The peptidase C23 domain of the Potato virus M replication polyprotein posed a problem of mixed chemistry. A binder had to cover exposed leucine, methionine and phenylalanine side chains while accommodating the charged residues and polar backbone among them.

Target sequence: LRNGCVIESVAQALGTRNADILAVVEERCCEEVVESVQAGLGLNLHHVEIVLQCFDIVGHCNLGDKEITLNAGGKMPFCFDISDEHMSFCG

Starting nanobody (VHH): QLQLVESGGGLVQAGGSLRLSCTASGSTGPMGWFRQGPGKEREFVAYITASGGGTYYADSVKGRFTISRDNAKNTLYLQMNSLKSEDTAVYYCAAYDLANPGRLVWGKGTRVTVSS

Modelled complex:
Amino acid sequence: LRNGCVIESVAQALGTRNADILAVVEERCCEEVVESVQAGLGLNLHHVEIVLQCFDIVGHCNLGDKEITLNAGGKMPFCFDISDEHMSFCG
Amino acid sequence: QLQLVESGGGLVQAGGSLRLSCTASGSTGPMGWFRQGPGKEREFVAYITASGGGTYYADSVKGRFTISRDNAKNTLYLQMNSLKSEDTAVYYCAAYDLANPGRLVWGKGTRVTVSS
Repeated sequence: LRNGCVIESVAQALGTRNADILAVVEERCCEEVVESVQAGLGLNLHHVEIVLQCFDIVGHCNLGDKEITLNAGGKMPFCFDISDEHMSFCG
Repeated sequence: QLQLVESGGGLVQAGGSLRLSCTASGSTGPMGWFRQGPGKEREFVAYITASGGGTYYADSVKGRFTISRDNAKNTLYLQMNSLKSEDTAVYYCAAYDLANPGRLVWGKGTRVTVSS
């Protein structure tokens, strides 16, 4: 997934700015995720799960015609659509 | 530091109604209600977006509970109708404090007991 849309989808879910999400990611997420975001690299689903963990989010994600759950140990159940390399907040 | 204080819990007969309130000490992002029944883990009940424009409910409460917020008063509400004994729990308010990076802040809870 493109890291810009991952950051944007979390910002939409929280009702805040991309910069606020990036600041939390850079402070709290593991080095691999931080390095990928800072380098403008894509994020795989495992990286997305780590980002959601940093916000206490469990993601109920629509992936094509099936549903997956990312970060099942999280608290706030936000919905996301994942298609190809794009992610968006659905709800 | 953001603080959340729940109120409105009490004893009510099955089929009755209660309204819970949660007052935040300042502006928040999304807010939600969670509950913990006897011998159970804390479970999600409902959330509402920061603007109040979007809501989401656990299946077990859809059609019976309504979440709402009044941003001028920094207050979250949960209207609980058609209460059942399985709704007996301590209800917790939760909110994102966007002034302190991205983690949920929790209230101390308010107790709801539904008698048969």

All structures and outcomes here came from a structure prediction model, and none was tested experimentally. Numbering is sequential along each chain and follows no antibody scheme. Each round made substitutions in the reference, meaning the best binder so far.

Round 1 tried Y96W. The binder's Tyr96 lay against target Leu14, Met76 and Phe78 and hydrogen-bonded to the backbone of Phe55. Predicted affinity was far lower, and the starting design remained the reference. The model could not place the variant reliably; tryptophan probably suited neither the space nor the hydrogen bond.

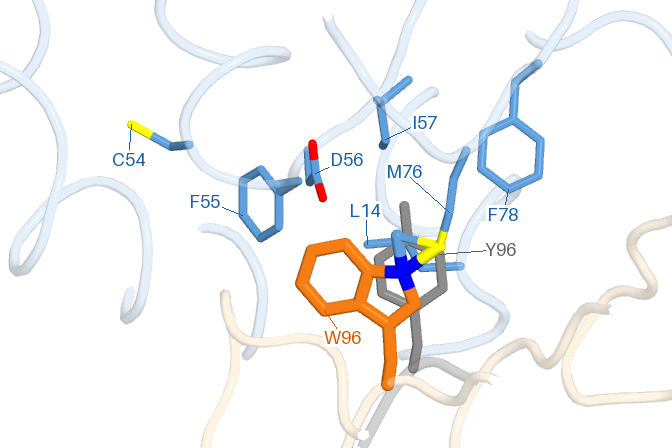
Y96W near target Leu14, Phe55, Met76 and Phe78, with the old side chain gray, the new one orange and target residues blue. The close-ups each come from a single predicted structure, whose polar contacts are dashed; the text counts only contacts that most of the models share.

Round 2 made P101G, removing a proline that rested on target Val24. The substitution was predicted to be helpful and was carried forward. Gly101 formed a backbone hydrogen bond with target Arg28, perhaps because the loop could adjust once free of the proline ring.

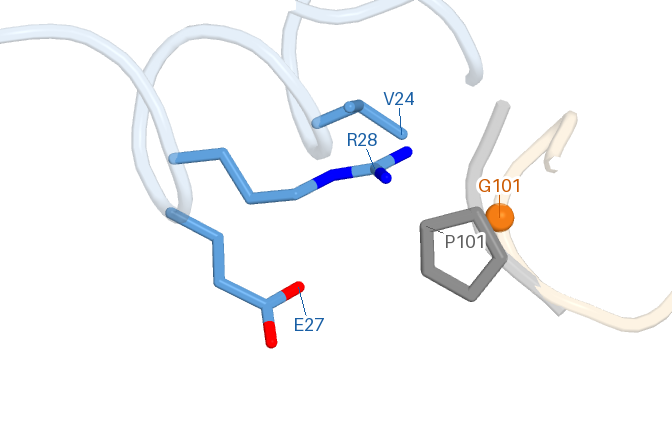
P101G beside target Val24, Glu27 and Arg28.

In round 3, Y47W replaced a tyrosine that covered target Met76, Pro77 and Phe78 and hydrogen-bonded to the Gly91 backbone. It was predicted to be very harmful and was dropped. No dependable binding mode emerged, suggesting that the larger ring fitted poorly.

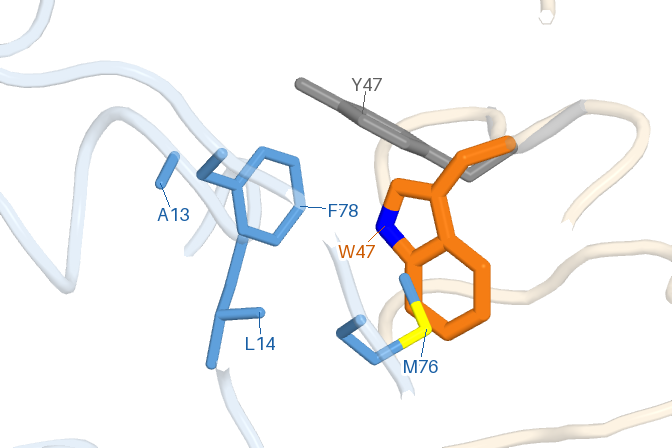
Y47W with target Ala13, Leu14, Met76 and Phe78, the old binder laid onto the new pose.

Round 4 combined Y47L, L98Y and R103Q. The binder's Tyr47 covered target Met76 through Phe78, its Leu98 touched target Leu14 and Thr16, and its Arg103 leaned on the like-charged target Arg28. Predicted affinity fell sharply, so the reference stood. Leu47 kept the packing without the hydrogen bond, Tyr98 bonded to the target backbone at Leu14 and Gly15, and Gln103 only grazed target Arg28. The binder's Gly101 also lost its hydrogen bond. These losses apparently outweighed the new bonds and any relief of repulsion.

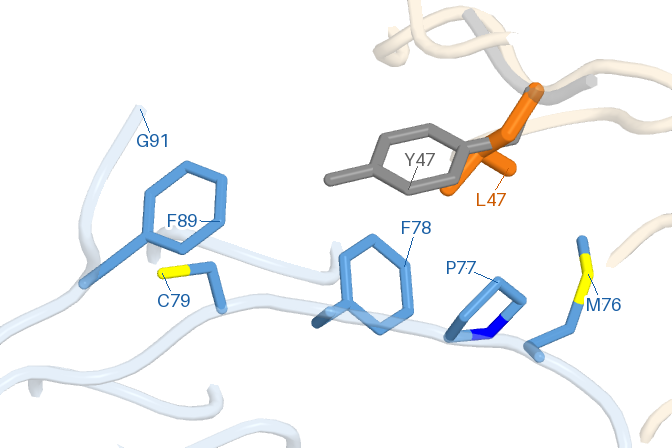
Y47L among target Met76, Pro77, Phe78 and Gly91.

M31T, L98I and L104D followed in round 5. Met31 had brushed target Met76, Leu98 had met target Leu14 and Thr16, and Leu104 had lain along target Asp56 and Lys75. The set was predicted to be strongly harmful and was discarded. The pose was too uncertain to interpret, although placing a carboxylate near target Asp56 may have caused repulsion.

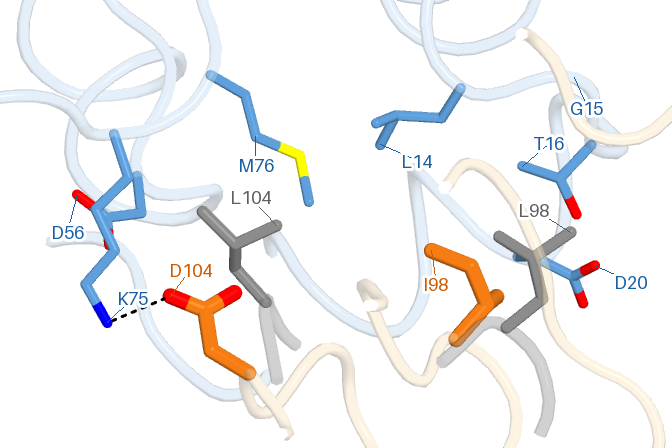
L104D and L98I with target Leu14, Thr16, Asp56 and Lys75.

Round 6 introduced P30S, S51N and G102V. Pro30 sat on target Leu14 and Phe78, Ser51 had no lasting contact, and Gly102 scarcely reached target Leu14, Arg28 and Phe55. Predicted affinity was higher, making this the reference. Ser30 kept proline's packing and added hydrogen bonds to the backbone of target Ala13 and Leu14, the latter through its own backbone. Val102 settled against target Leu14, Val24 and Phe55, binder Thr49 reached target Phe89, and Asn51 stayed free. Serine offers a hydroxyl and an amide hydrogen that proline lacks, while valine adds nonpolar surface, so either could have contributed.

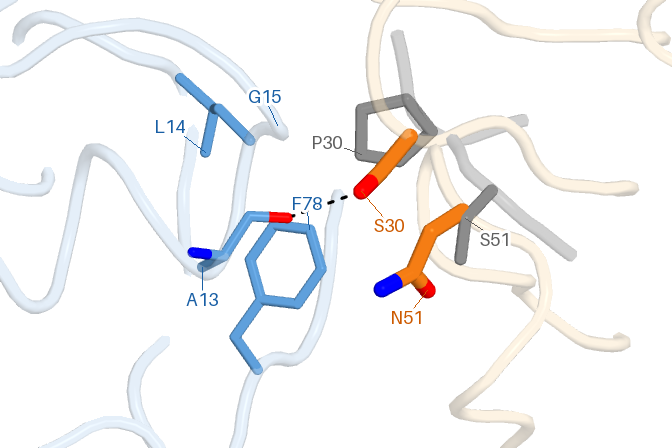
P30S and S51N with target Ala13, Leu14, Gly15 and Phe78.

Round 7 tested S30I, A50H and Y96M. The binder's Ser30 and Tyr96 both bonded to target backbone and touched target Leu14 and Phe78, while Ala50 skimmed target Gly15. With far lower predicted affinity, the variant was set aside. Its position could not be resolved, plausibly because two hydrogen-bonding hydroxyls had gone at once.

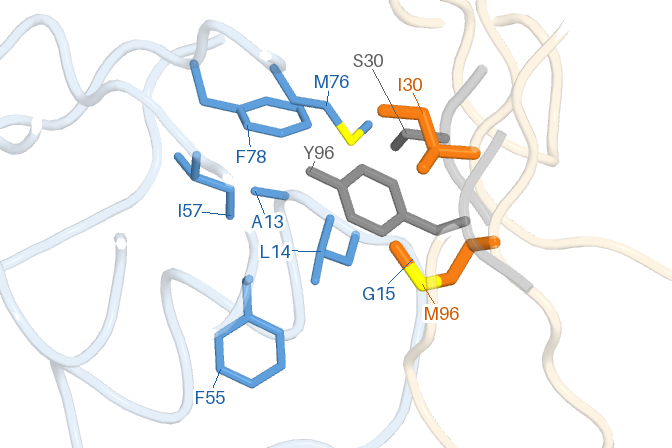
S30I and Y96M near target Ala13, Leu14, Phe55 and Phe78.

Round 8 applied S30P, L98I and V102G. Ser30 had bonded to target Ala13 and Leu14, Leu98 now touched only target Thr16, and Val102 covered target Leu14, Val24 and Phe55. The combination was predicted to be very harmful and was not kept. Pro30 retained only its contact with target Leu14, Gly102 made glancing contacts, and Ile98 still met target Thr16. This pointed to the two reversions without separating them.

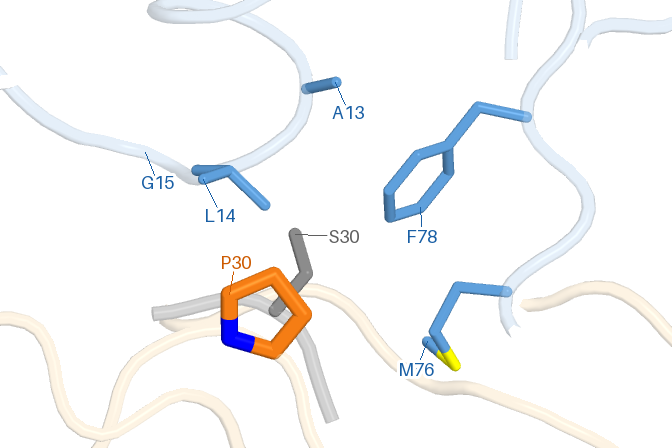
S30P beside target Ala13, Leu14 and Phe78.

Round 9 made G53S at a position with no persistent target contact. It was predicted to be harmless but offered no clear gain, and the reference was unchanged. Ser53 also stayed clear of the target, which probably explained the tolerance, although binder Val102 slipped off target Leu14.

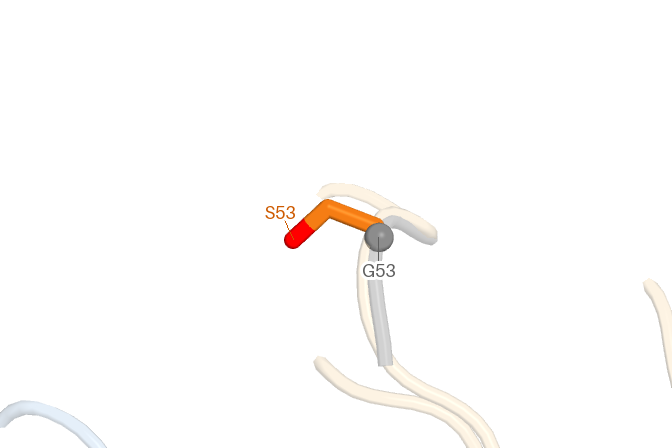
G53S, with no target residue close enough to be drawn.

In round 10, L104Y replaced the leucine lying along target Asp56 and Lys75. Predicted affinity was much lower, and leucine stayed. Tyr104 contacted target Lys75 and Met76 instead, and binder Phe34 lost its hold on that lysine. The ring may have crowded its neighbors.

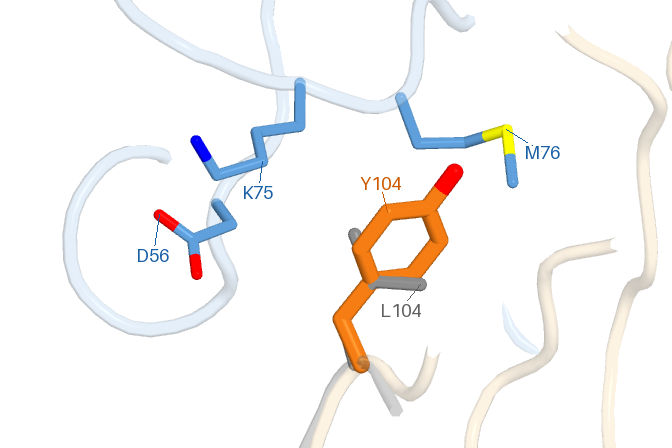
L104Y with target Asp56, Lys75 and Met76.

Round 11 brought together G32M, Y47I and L98W. Gly32 had just reached target Met76, Tyr47 had covered target Met76 and Phe78, and Leu98 had touched target Thr16. These substitutions were predicted to be severely harmful and were rejected. The model found no trustworthy arrangement; added bulk or the missing tyrosine ring could have been responsible.

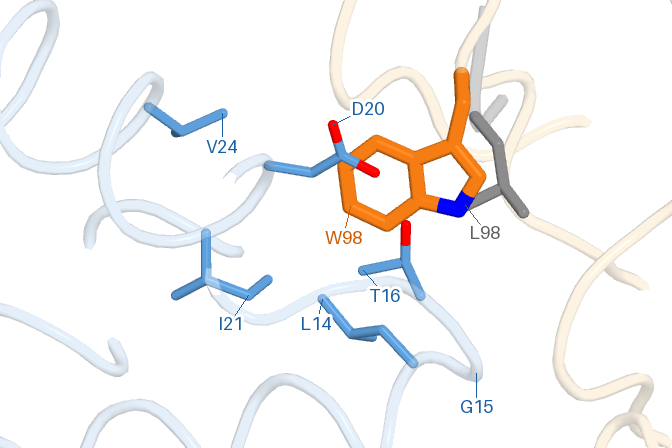
L98W near target Leu14, Thr16, Asp20 and Val24.

Round 12 tried S30P, Y96W and V102Y, replacing three residues that all pressed on target Leu14. Predicted affinity dropped steeply, leaving the reference in place. No contacts could be assigned with confidence. Y96W had been damaging alone and may have been enough here.

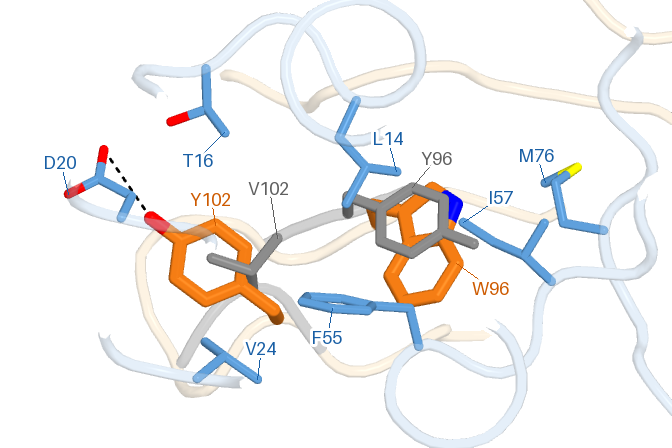
Y96W and V102Y among target Leu14, Val24, Phe55 and Met76.

Round 13 made Y96F, L98I and V102G. Tyr96 had bonded to the target's Phe55 backbone, Leu98 had met target Thr16, and Val102 had covered target Leu14, Val24 and Phe55. The set was predicted to be very harmful and went no further. Phe96 kept the ring's packing and reached target Ile57 but lacked the hydrogen bond. Ile98 held its contact, whereas Gly102 gave up valine's packing. Either loss could have mattered.

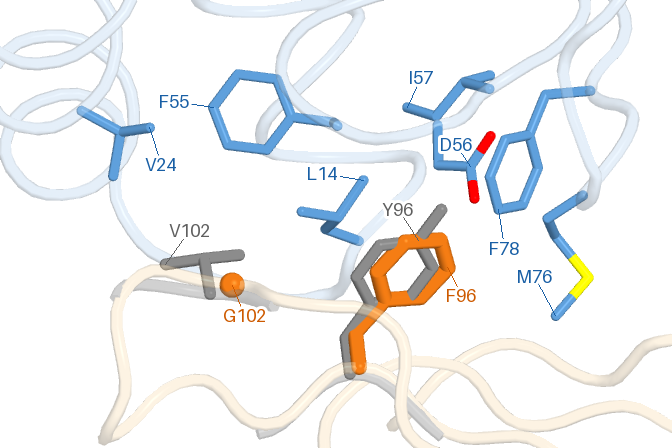
Y96F and V102G with target Leu14, Val24, Phe55 and Ile57.

G29L, A50Q and Y96L came in round 14. The binder's Gly29 and Ala50 both grazed target Gly15, while its Tyr96 lay on target Leu14, Met76 and Phe78. Far lower predicted affinity ruled the variant out. Its docking was uncertain, so crowding and loss of the tyrosine remained only possible explanations.

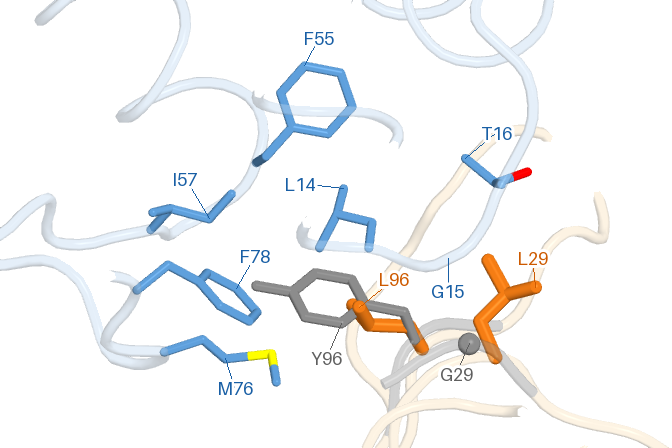
Y96L and G29L near target Leu14, Gly15, Phe55 and Phe78.

Round 15 combined T28S, G53S and L98I. Neither Thr28 nor Gly53 had a stable target partner, and Leu98 rested on target Thr16. Together the substitutions were predicted to be helpful, and all entered the reference. Both serines stayed free, Ile98 kept the same partner, and binder Val102 lost target Leu14. The contacts did not explain the gain.

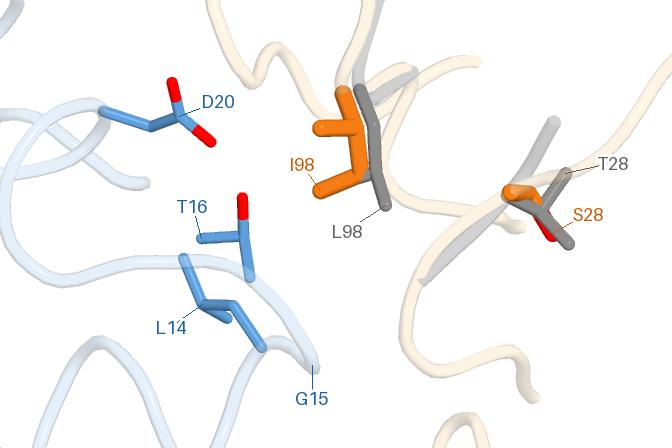
L98I and T28S with target Leu14, Gly15, Thr16 and Asp20.

Round 16 tested G54V, Y96F and L104S. Gly54 had brushed target Gly91, Tyr96 had bonded to the target's Phe55 backbone, and Leu104 had lain along target Asp56 and Lys75. Predicted affinity was much lower, and the reference held. Val54 gained packing against target Phe89 and Gly91, but Phe96 lacked the hydrogen bond and Ser104 hardly reached target Asp56. The added contacts apparently could not offset those losses.

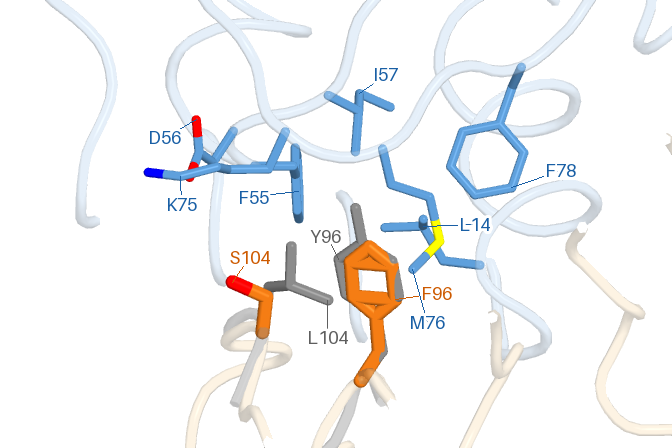
Y96F and L104S among target Phe55, Asp56, Ile57 and Lys75.

The best design came from round 15 and carried T28S, P30S, S51N, G53S, L98I, P101G and G102V. Its interface was modelled confidently, and its predicted affinity was far higher than that of the starting nanobody.

Final sequence: QLQLVESGGGLVQAGGSLRLSCTASGSSGSMGWFRQGPGKEREFVAYITANGSGTYYADSVKGRFTISRDNAKNTLYLQMNSLKSEDTAVYYCAAYDIANGVRLVWGKGTRVTVSS

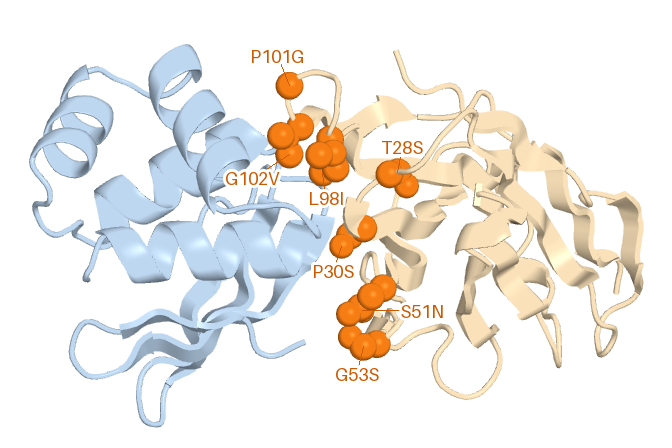
The final complex, with the target pale blue, the binder pale orange and side chains that differ from the start as orange spheres.

Overall, the predictions favored a binder that covered target Leu14, Met76 and Phe78 while hydrogen-bonding to the nearby backbone. On the binder, that meant tyrosine at 96 for both ring and hydroxyl, tyrosine at 47 for packing, and glycine at 101 for a backbone bond to target Arg28. Small, polar Ser30 and compact, nonpolar Val102 were favored together, though neither was tested alone. Aliphatic side chains suited binder positions 98 and 104, and the binder's Phe34, Phe44 and Trp106, never varied, covered target Lys75 through Pro77. The predictions argued against tryptophan at 47 or 96 and tyrosine at 104. Less directly, since the evidence came from combined substitutions, they also disfavored small polar or acidic residues at 104 and giving up a hydrogen bond to the target's backbone for extra nonpolar contact.